# A helical minibinder against an Erwiniaceae ankyrin repeat protein

The surface this binder covers spans several helices of an ankyrin repeat domain-containing protein from Erwiniaceae and mixes aromatic, aliphatic and charged side chains. The binder has 63 residues in two helices. All structures and binding effects described here are computational predictions, not measurements.

Target sequence: MNTQATSKIEDYKYKRFTSFDAVDDDIFVFNRENMTPLFFNADDAVLAKKHIKAGLSVHHKDVYERTPLFYSKDVKSQVLIKSGADVNACDKYGRTPLFYALKNDDFATIYTLLLNRADLDIISDLLEDELNERALSIKYDIEDEIL

Starting binder: MEKILKQLKTDLEKIREDKKIIKEAMKDNKDDPKMLKDLKELEEIYDESEAIYLVIIDFLENK

Here is the predicted structure of the unmutated complex.
């Protein structure tokens, strides 16, 4: 945590993480996009649990009408969902968290969302045919595993 | 395909490393029921994540 030029972005993110870890009362802050600390650190499930227990809402929406679930991966997505996050929340473009997981080829997050009843029909008209086919293939794979 | 599989296997190893940390923390906090409840919930989440990665990897390797 020492150089200004080369690690400035990583120091900023680390500093926010560290500050929020110390942070029972100081975590009720918002950035310019109206994001709470729960929006950051996409794969840190432990920090997410700490933030939720301290009172940060899984339902808070940023300026794009996105909740923290939109920016989360795999294990953090599971923490948010178990804490009541809406897997089918829509941003102002009509897109769900599943839309962005598909665009990013984030297979573990796609599986997590579909296992938790993410609705592909909400976004099927917004996706290219290749991504729709991929999402359907994963959905059928999940149905075979459960049943 | 090989690049995606390599990344998935790397991510699975990270999940397994974190599971070890969770289990050690549960051992260290046996006398804290509130902490232990939270750690058990995380363990369940990480167990599901490991299962998800194994299913994905198996599907891609057997195509």

Each mutant is made from, and compared with, the best design so far. Mutated residues belong to the binder, and the partners they contact belong to the target.

## The end of helix 2 and its neighbours

The first mutant has methionine in place of Lys19, which has no stable contact, and alanine in place of Ile56, which rests against the target's Phe107, Ala108 and Tyr111. It ranks better, and both mutations are carried forward. Met19 stays off the target and Ala56 keeps only Tyr111, while the binder's Leu8 reaches Phe107 and its Glu17 pairs with Lys13. Less bulk may let the helices settle differently, but neither mutation is tested alone.

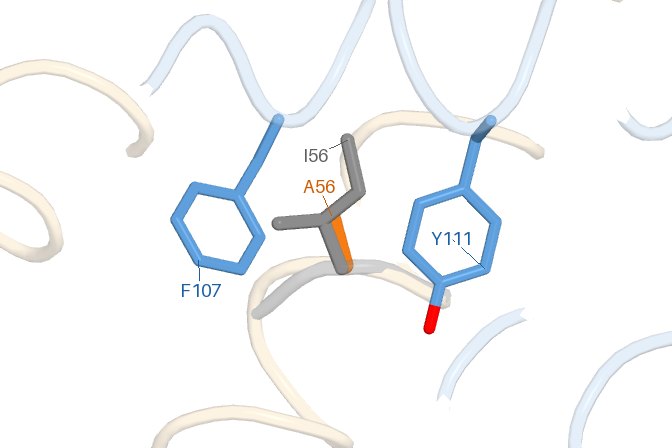
Alanine in place of Ile56 near Phe107 and Tyr111, with the old binder laid onto the new pose (old side chain gray, new orange, target residues blue). Dashes in these pictures mark polar contacts in a single prediction; the text goes by what most predictions agree on, which may be fewer bonds.

Next come valine in place of Ile52, which nestles among Ala108, Tyr111, Thr112 and Leu115, and leucine in place of Phe59, which meets Phe107, Ser137, Ile138 and Asp141. The pair is predicted to be strongly deleterious. Val52 loses Thr112 and Leu115, and Leu59 touches only Tyr111, suggesting that both sites are underfilled.

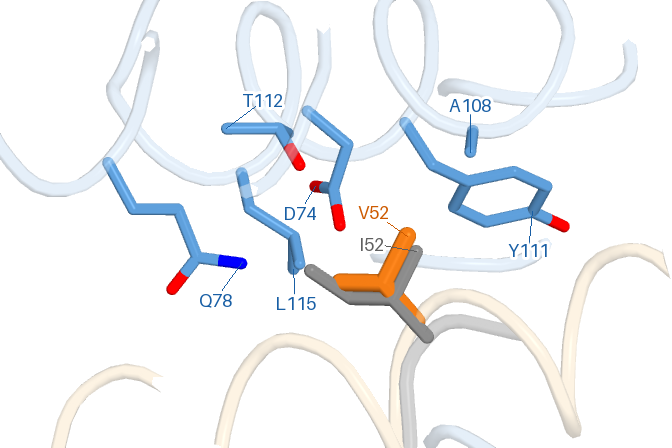
Valine in place of Ile52, with Ala108, Tyr111, Thr112 and Leu115.

Alanine in place of Ser49, a hydrogen-bond partner of Asp74, accompanies aspartate in place of Phe59 in the Phe107–Ile138 site. This mutant ranks worse. Ala49 cannot form the bond, and Asp59, although hydrogen-bonded to Tyr111, lies near Asp141, which probably repels it.

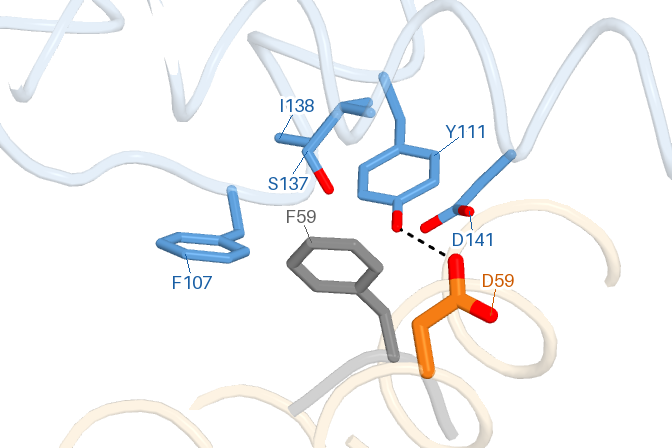
Aspartate in place of Phe59, with Phe107, Tyr111, Ile138 and Asp141.

Histidine in place of Met1, which grazes Phe107 and Arg134, is combined with methionine in place of Phe59, another neighbour of Phe107. The result is predicted to be severely damaging. His1 finds no lasting partner and Met59 retains only Phe107, so a flexible hydrophobic chain seems a poor substitute for the ring.

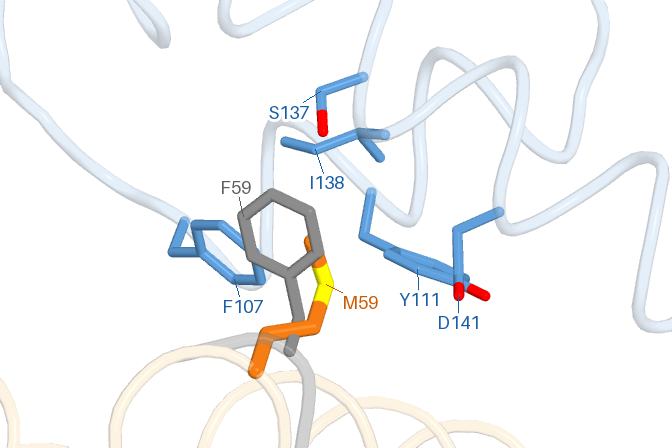
Methionine in place of Phe59, with Phe107, Ser137, Ile138 and Asp141.

## Along helix 2, from the target's Phe20 loop to Tyr111

Another mutant carries phenylalanine in place of Met35, which lies against Thr18 and Phe20, and serine in place of Ala56, beside Tyr111. The change is predicted to be neutral. Phe35 meets Phe17, Ser19 and Phe20, and Ser56 keeps Tyr111. Lost helix 1 contacts with Tyr14 and Phe107 may offset any gain.

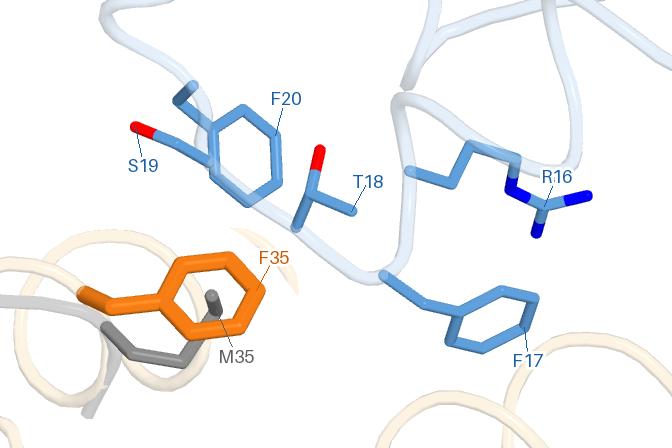
Phenylalanine in place of Met35, with target residues Phe17 to Phe20.

Ile45 touches Val75, Gln78, Val79 and Lys82, and its backbone hydrogen-bonds to Gln78. Asparagine in place of Ile45, with asparagine in place of Phe59 at the Phe107–Ile138 site, ranks far worse. Asn45 keeps only Val79, Asn59 merely hydrogen-bonds to Tyr111, and the binder's Ser49 loses Asp74. Polar amides probably suit neither largely nonpolar site.

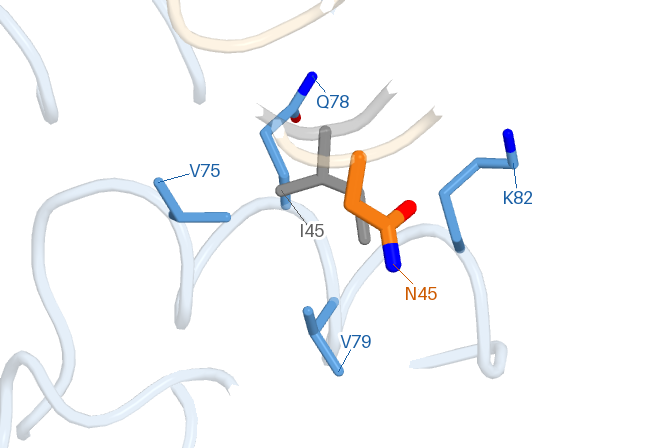
Asparagine in place of Ile45, with Val75, Gln78, Val79 and Lys82.

Tyrosine in place of Asp18, which pairs with Lys13 and touches Phe17, comes with valine in place of Ile45 at the Val75–Lys82 patch. Both together are predicted to be tolerated. Tyr18 trades the salt bridge for contact with Tyr12 and Arg16. Val45 preserves all of isoleucine's contacts, plausibly because it too is branched and nonpolar.

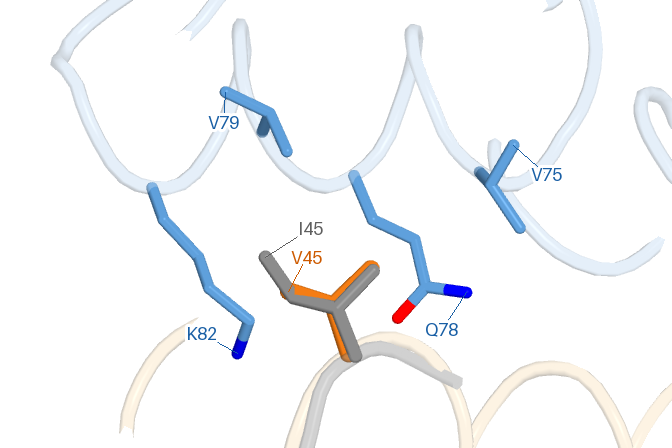
Valine in place of Ile45, with Val75, Gln78, Val79 and Lys82.

Asp38 bridges to Lys53 and touches Phe20, close to the like-charged Asp21. Serine in place of Asp38 is paired with leucine in place of Ile52, the occupant of the Ala108–Leu115 site. The prediction is strongly deleterious. Ser38 keeps Phe20 but no salt bridge, and Leu52 loses Ala108 and Leu115. The missing charge, the altered branching or both could be responsible.

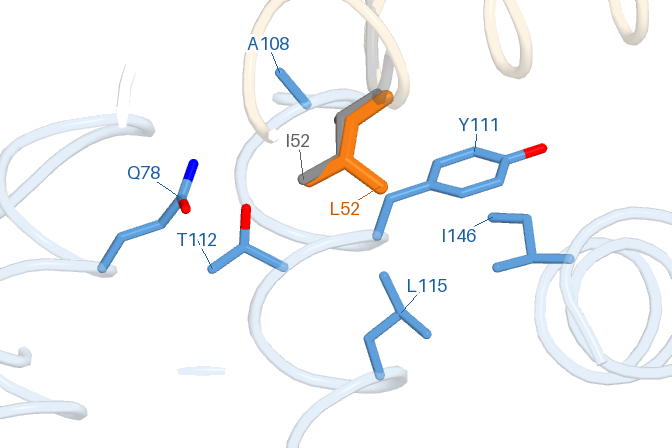
Leucine in place of Ile52, with Ala108, Tyr111, Thr112 and Leu115.

Aspartate in place of Lys34, the salt-bridge partner of Asp21, is tested with valine in place of Ile45, again at the Val75–Lys82 patch. The ranking scarcely moves. Val45 holds the same contacts while Asp34 loses touch with the target, so this bridge appears dispensable.

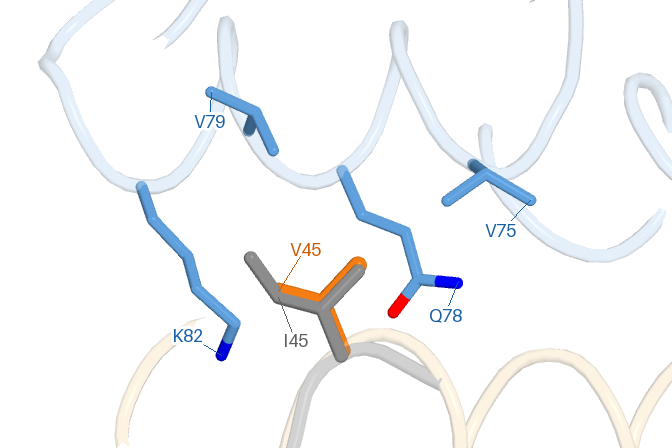
Valine in place of Ile45, beside Val75, Gln78, Val79 and Lys82.

## The flanks of the interface

Alanine in place of Asp18, the partner of Lys13 and Phe17, joins tyrosine in place of Glu48, which leans on Gln78. The effect is predicted to be neutral. Tyr48 additionally reaches Leu115, but Ala18 makes no contact and the binder's Glu17 loses Lys13, so gains and losses may cancel.

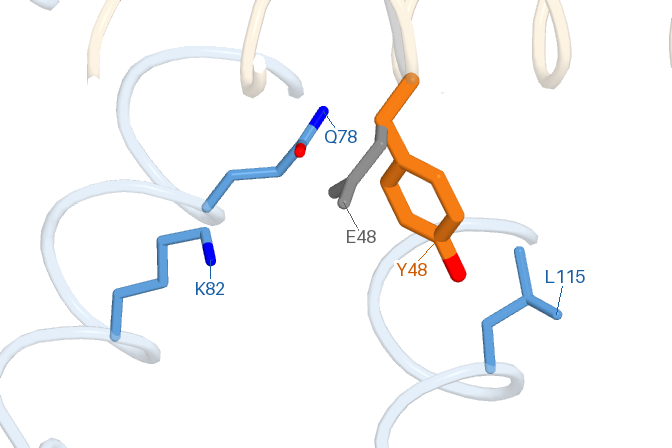
Tyrosine in place of Glu48, with Gln78, Lys82 and Leu115.

The next mutant has histidine in place of Ile4, which touches Asp105 and Phe107, and tryptophan in place of Val55, which touches Tyr111. It ranks about the same. His4 keeps both partners and hydrogen-bonds to Asp105, while Trp55 extends to Leu115, Ile142 and Glu145. There seems to be room for bulk here, but little reward.

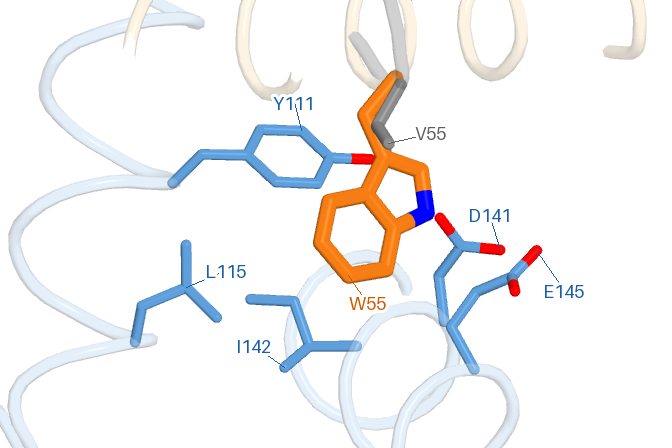
Tryptophan in place of Val55, with Tyr111, Leu115, Ile142 and Glu145.

Leucine in place of Glu17 alters a salt-bridge partner of Lys13, and phenylalanine in place of Leu39 alters a neighbour of Phe20. The combination is predicted to be tolerated. Leu17 only brushes Ile9, Phe39 stays on Phe20, and the binder's Asp18 also loses Lys13. Pairing with that lysine apparently matters little.

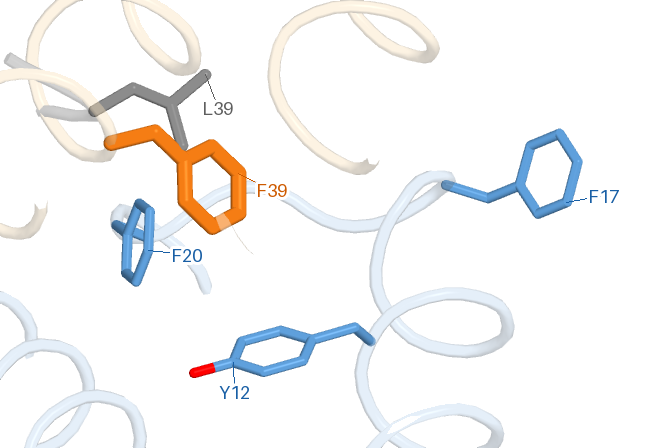
Phenylalanine in place of Leu39, with Tyr12, Phe17 and Phe20.

Threonine in place of Ile4, next to Asp105 and Phe107, is coupled with lysine in place of Ser49, which bonds to Asp74. This mutant ranks much worse. Thr4 loses both partners, and Lys49 lies against Val75 without pairing with Asp74. Lysine may be too long to use the nearby charge.

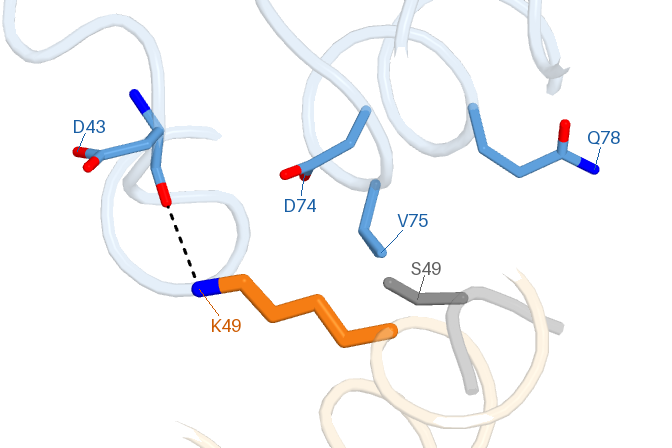
Lysine in place of Ser49, with Asp74, Val75 and Gln78.

## Around the target's Tyr14, Phe20 and Tyr111

Leucine in place of Ile21, which contacts Lys13, Tyr14 and Phe17, comes with alanine in place of Val55, beside Tyr111. The pair is predicted to be beneficial, and both are carried forward. Each keeps its partners, and the binder's Glu24 now touches Tyr14, though some contacts elsewhere lapse. These changes do not clearly explain the gain or assign it to either mutation.

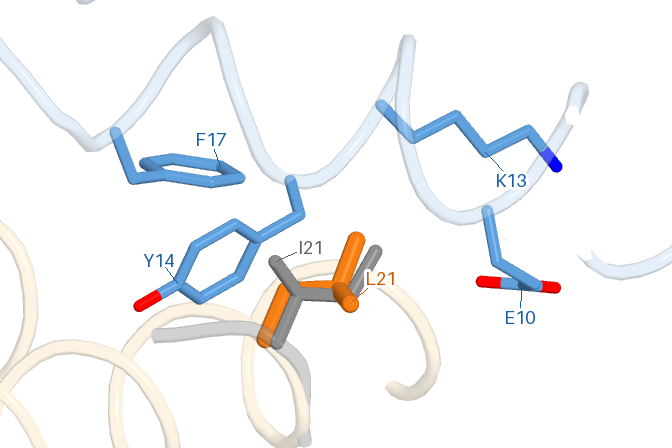
Leucine in place of Ile21, with Lys13, Tyr14 and Phe17.

Glutamate in place of Asp28, which hydrogen-bonds to Tyr14, accompanies aspartate in place of Met35, against Thr18 and Phe20. The predicted effect is neutral. Glu28 touches Tyr14 without the bond, while Asp35 keeps both partners and hydrogen-bonds to the backbone of Ser19 and Phe20. This loop seems to accept polar and nonpolar neighbours alike.

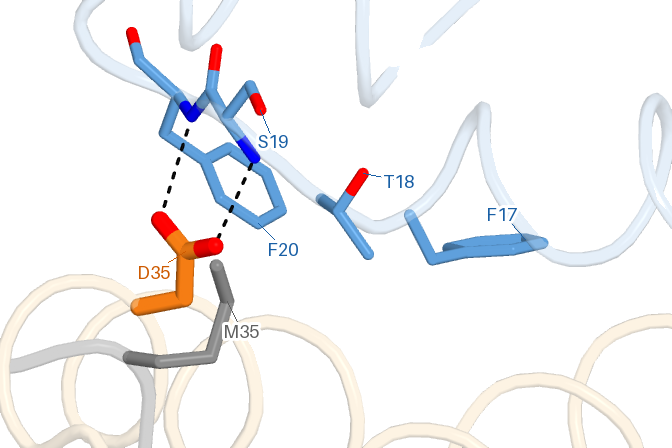
Aspartate in place of Met35, with target residues Phe17 to Phe20.

Lysine in place of Ser49, the partner of Asp74, is combined with isoleucine in place of Phe59, which contacts Phe107, Ser137 and Ile138. The mutant is predicted to be highly damaging. The binder shifts, with Lys49 against Val75 and Ile59 against Tyr111 and Asp141. Losing both original interactions probably unseats helix 2.

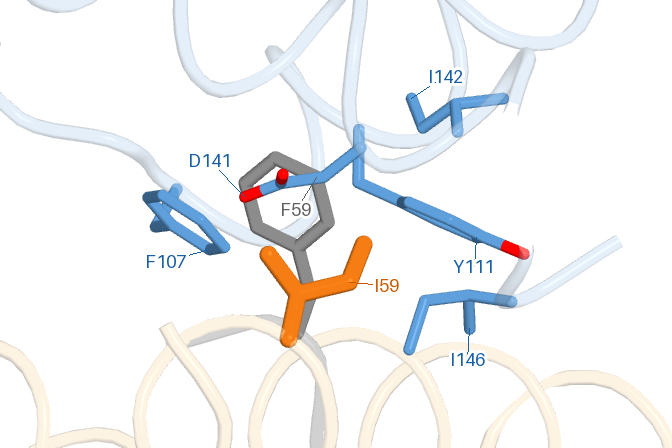
Isoleucine in place of Phe59 near Phe107, Tyr111 and Asp141, with the old binder laid onto the new pose.

## What the target wants from a binder

The best design overall combines Met19, Leu21, Ala55 and Ala56. It ranks far better than the start and has a confidently predicted interface.

Final binder: MEKILKQLKTDLEKIREDMKLIKEAMKDNKDDPKMLKDLKELEEIYDESEAIYLAAIDFLENK

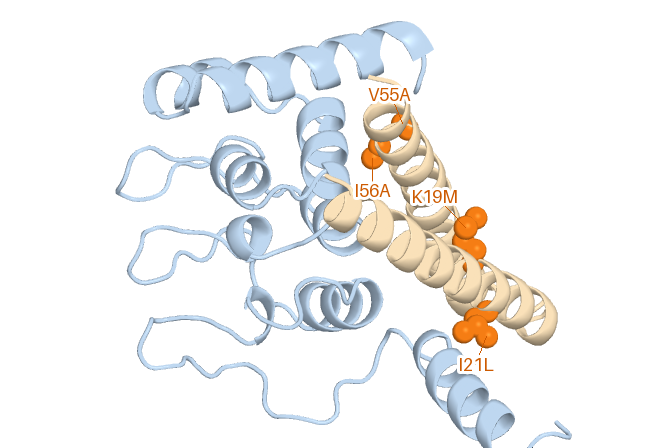
The final complex, with the target pale blue, the binder pale orange and side chains that differ from the start as orange spheres.

The predictions favor an interface carried by helix 2. Binder position 45 suits isoleucine or valine against the target's Val75 and Val79, and position 49 suits serine bonded to Asp74. Position 52 suits isoleucine between Ala108 and Leu115, and position 59 phenylalanine against Phe107 and Ile138. Every mutant replacing Ser49, Ile52 or Phe59 ranks worse, although each carries two mutations, so individual contributions remain inferred.

Around this core, the predictions favor alanine at binder positions 55 and 56 beside the target's Tyr111, and leucine at 21 against Tyr14 and Phe17. Asp38 is worth retaining opposite the target's Lys49 and Lys53, whereas binder positions 17, 18, 34, 35, 39 and 48 appear permissive. The changes to avoid are asparagine at 45, lysine or alanine at 49, even conservative substitutions at 52, and loss of the aromatic ring at 59.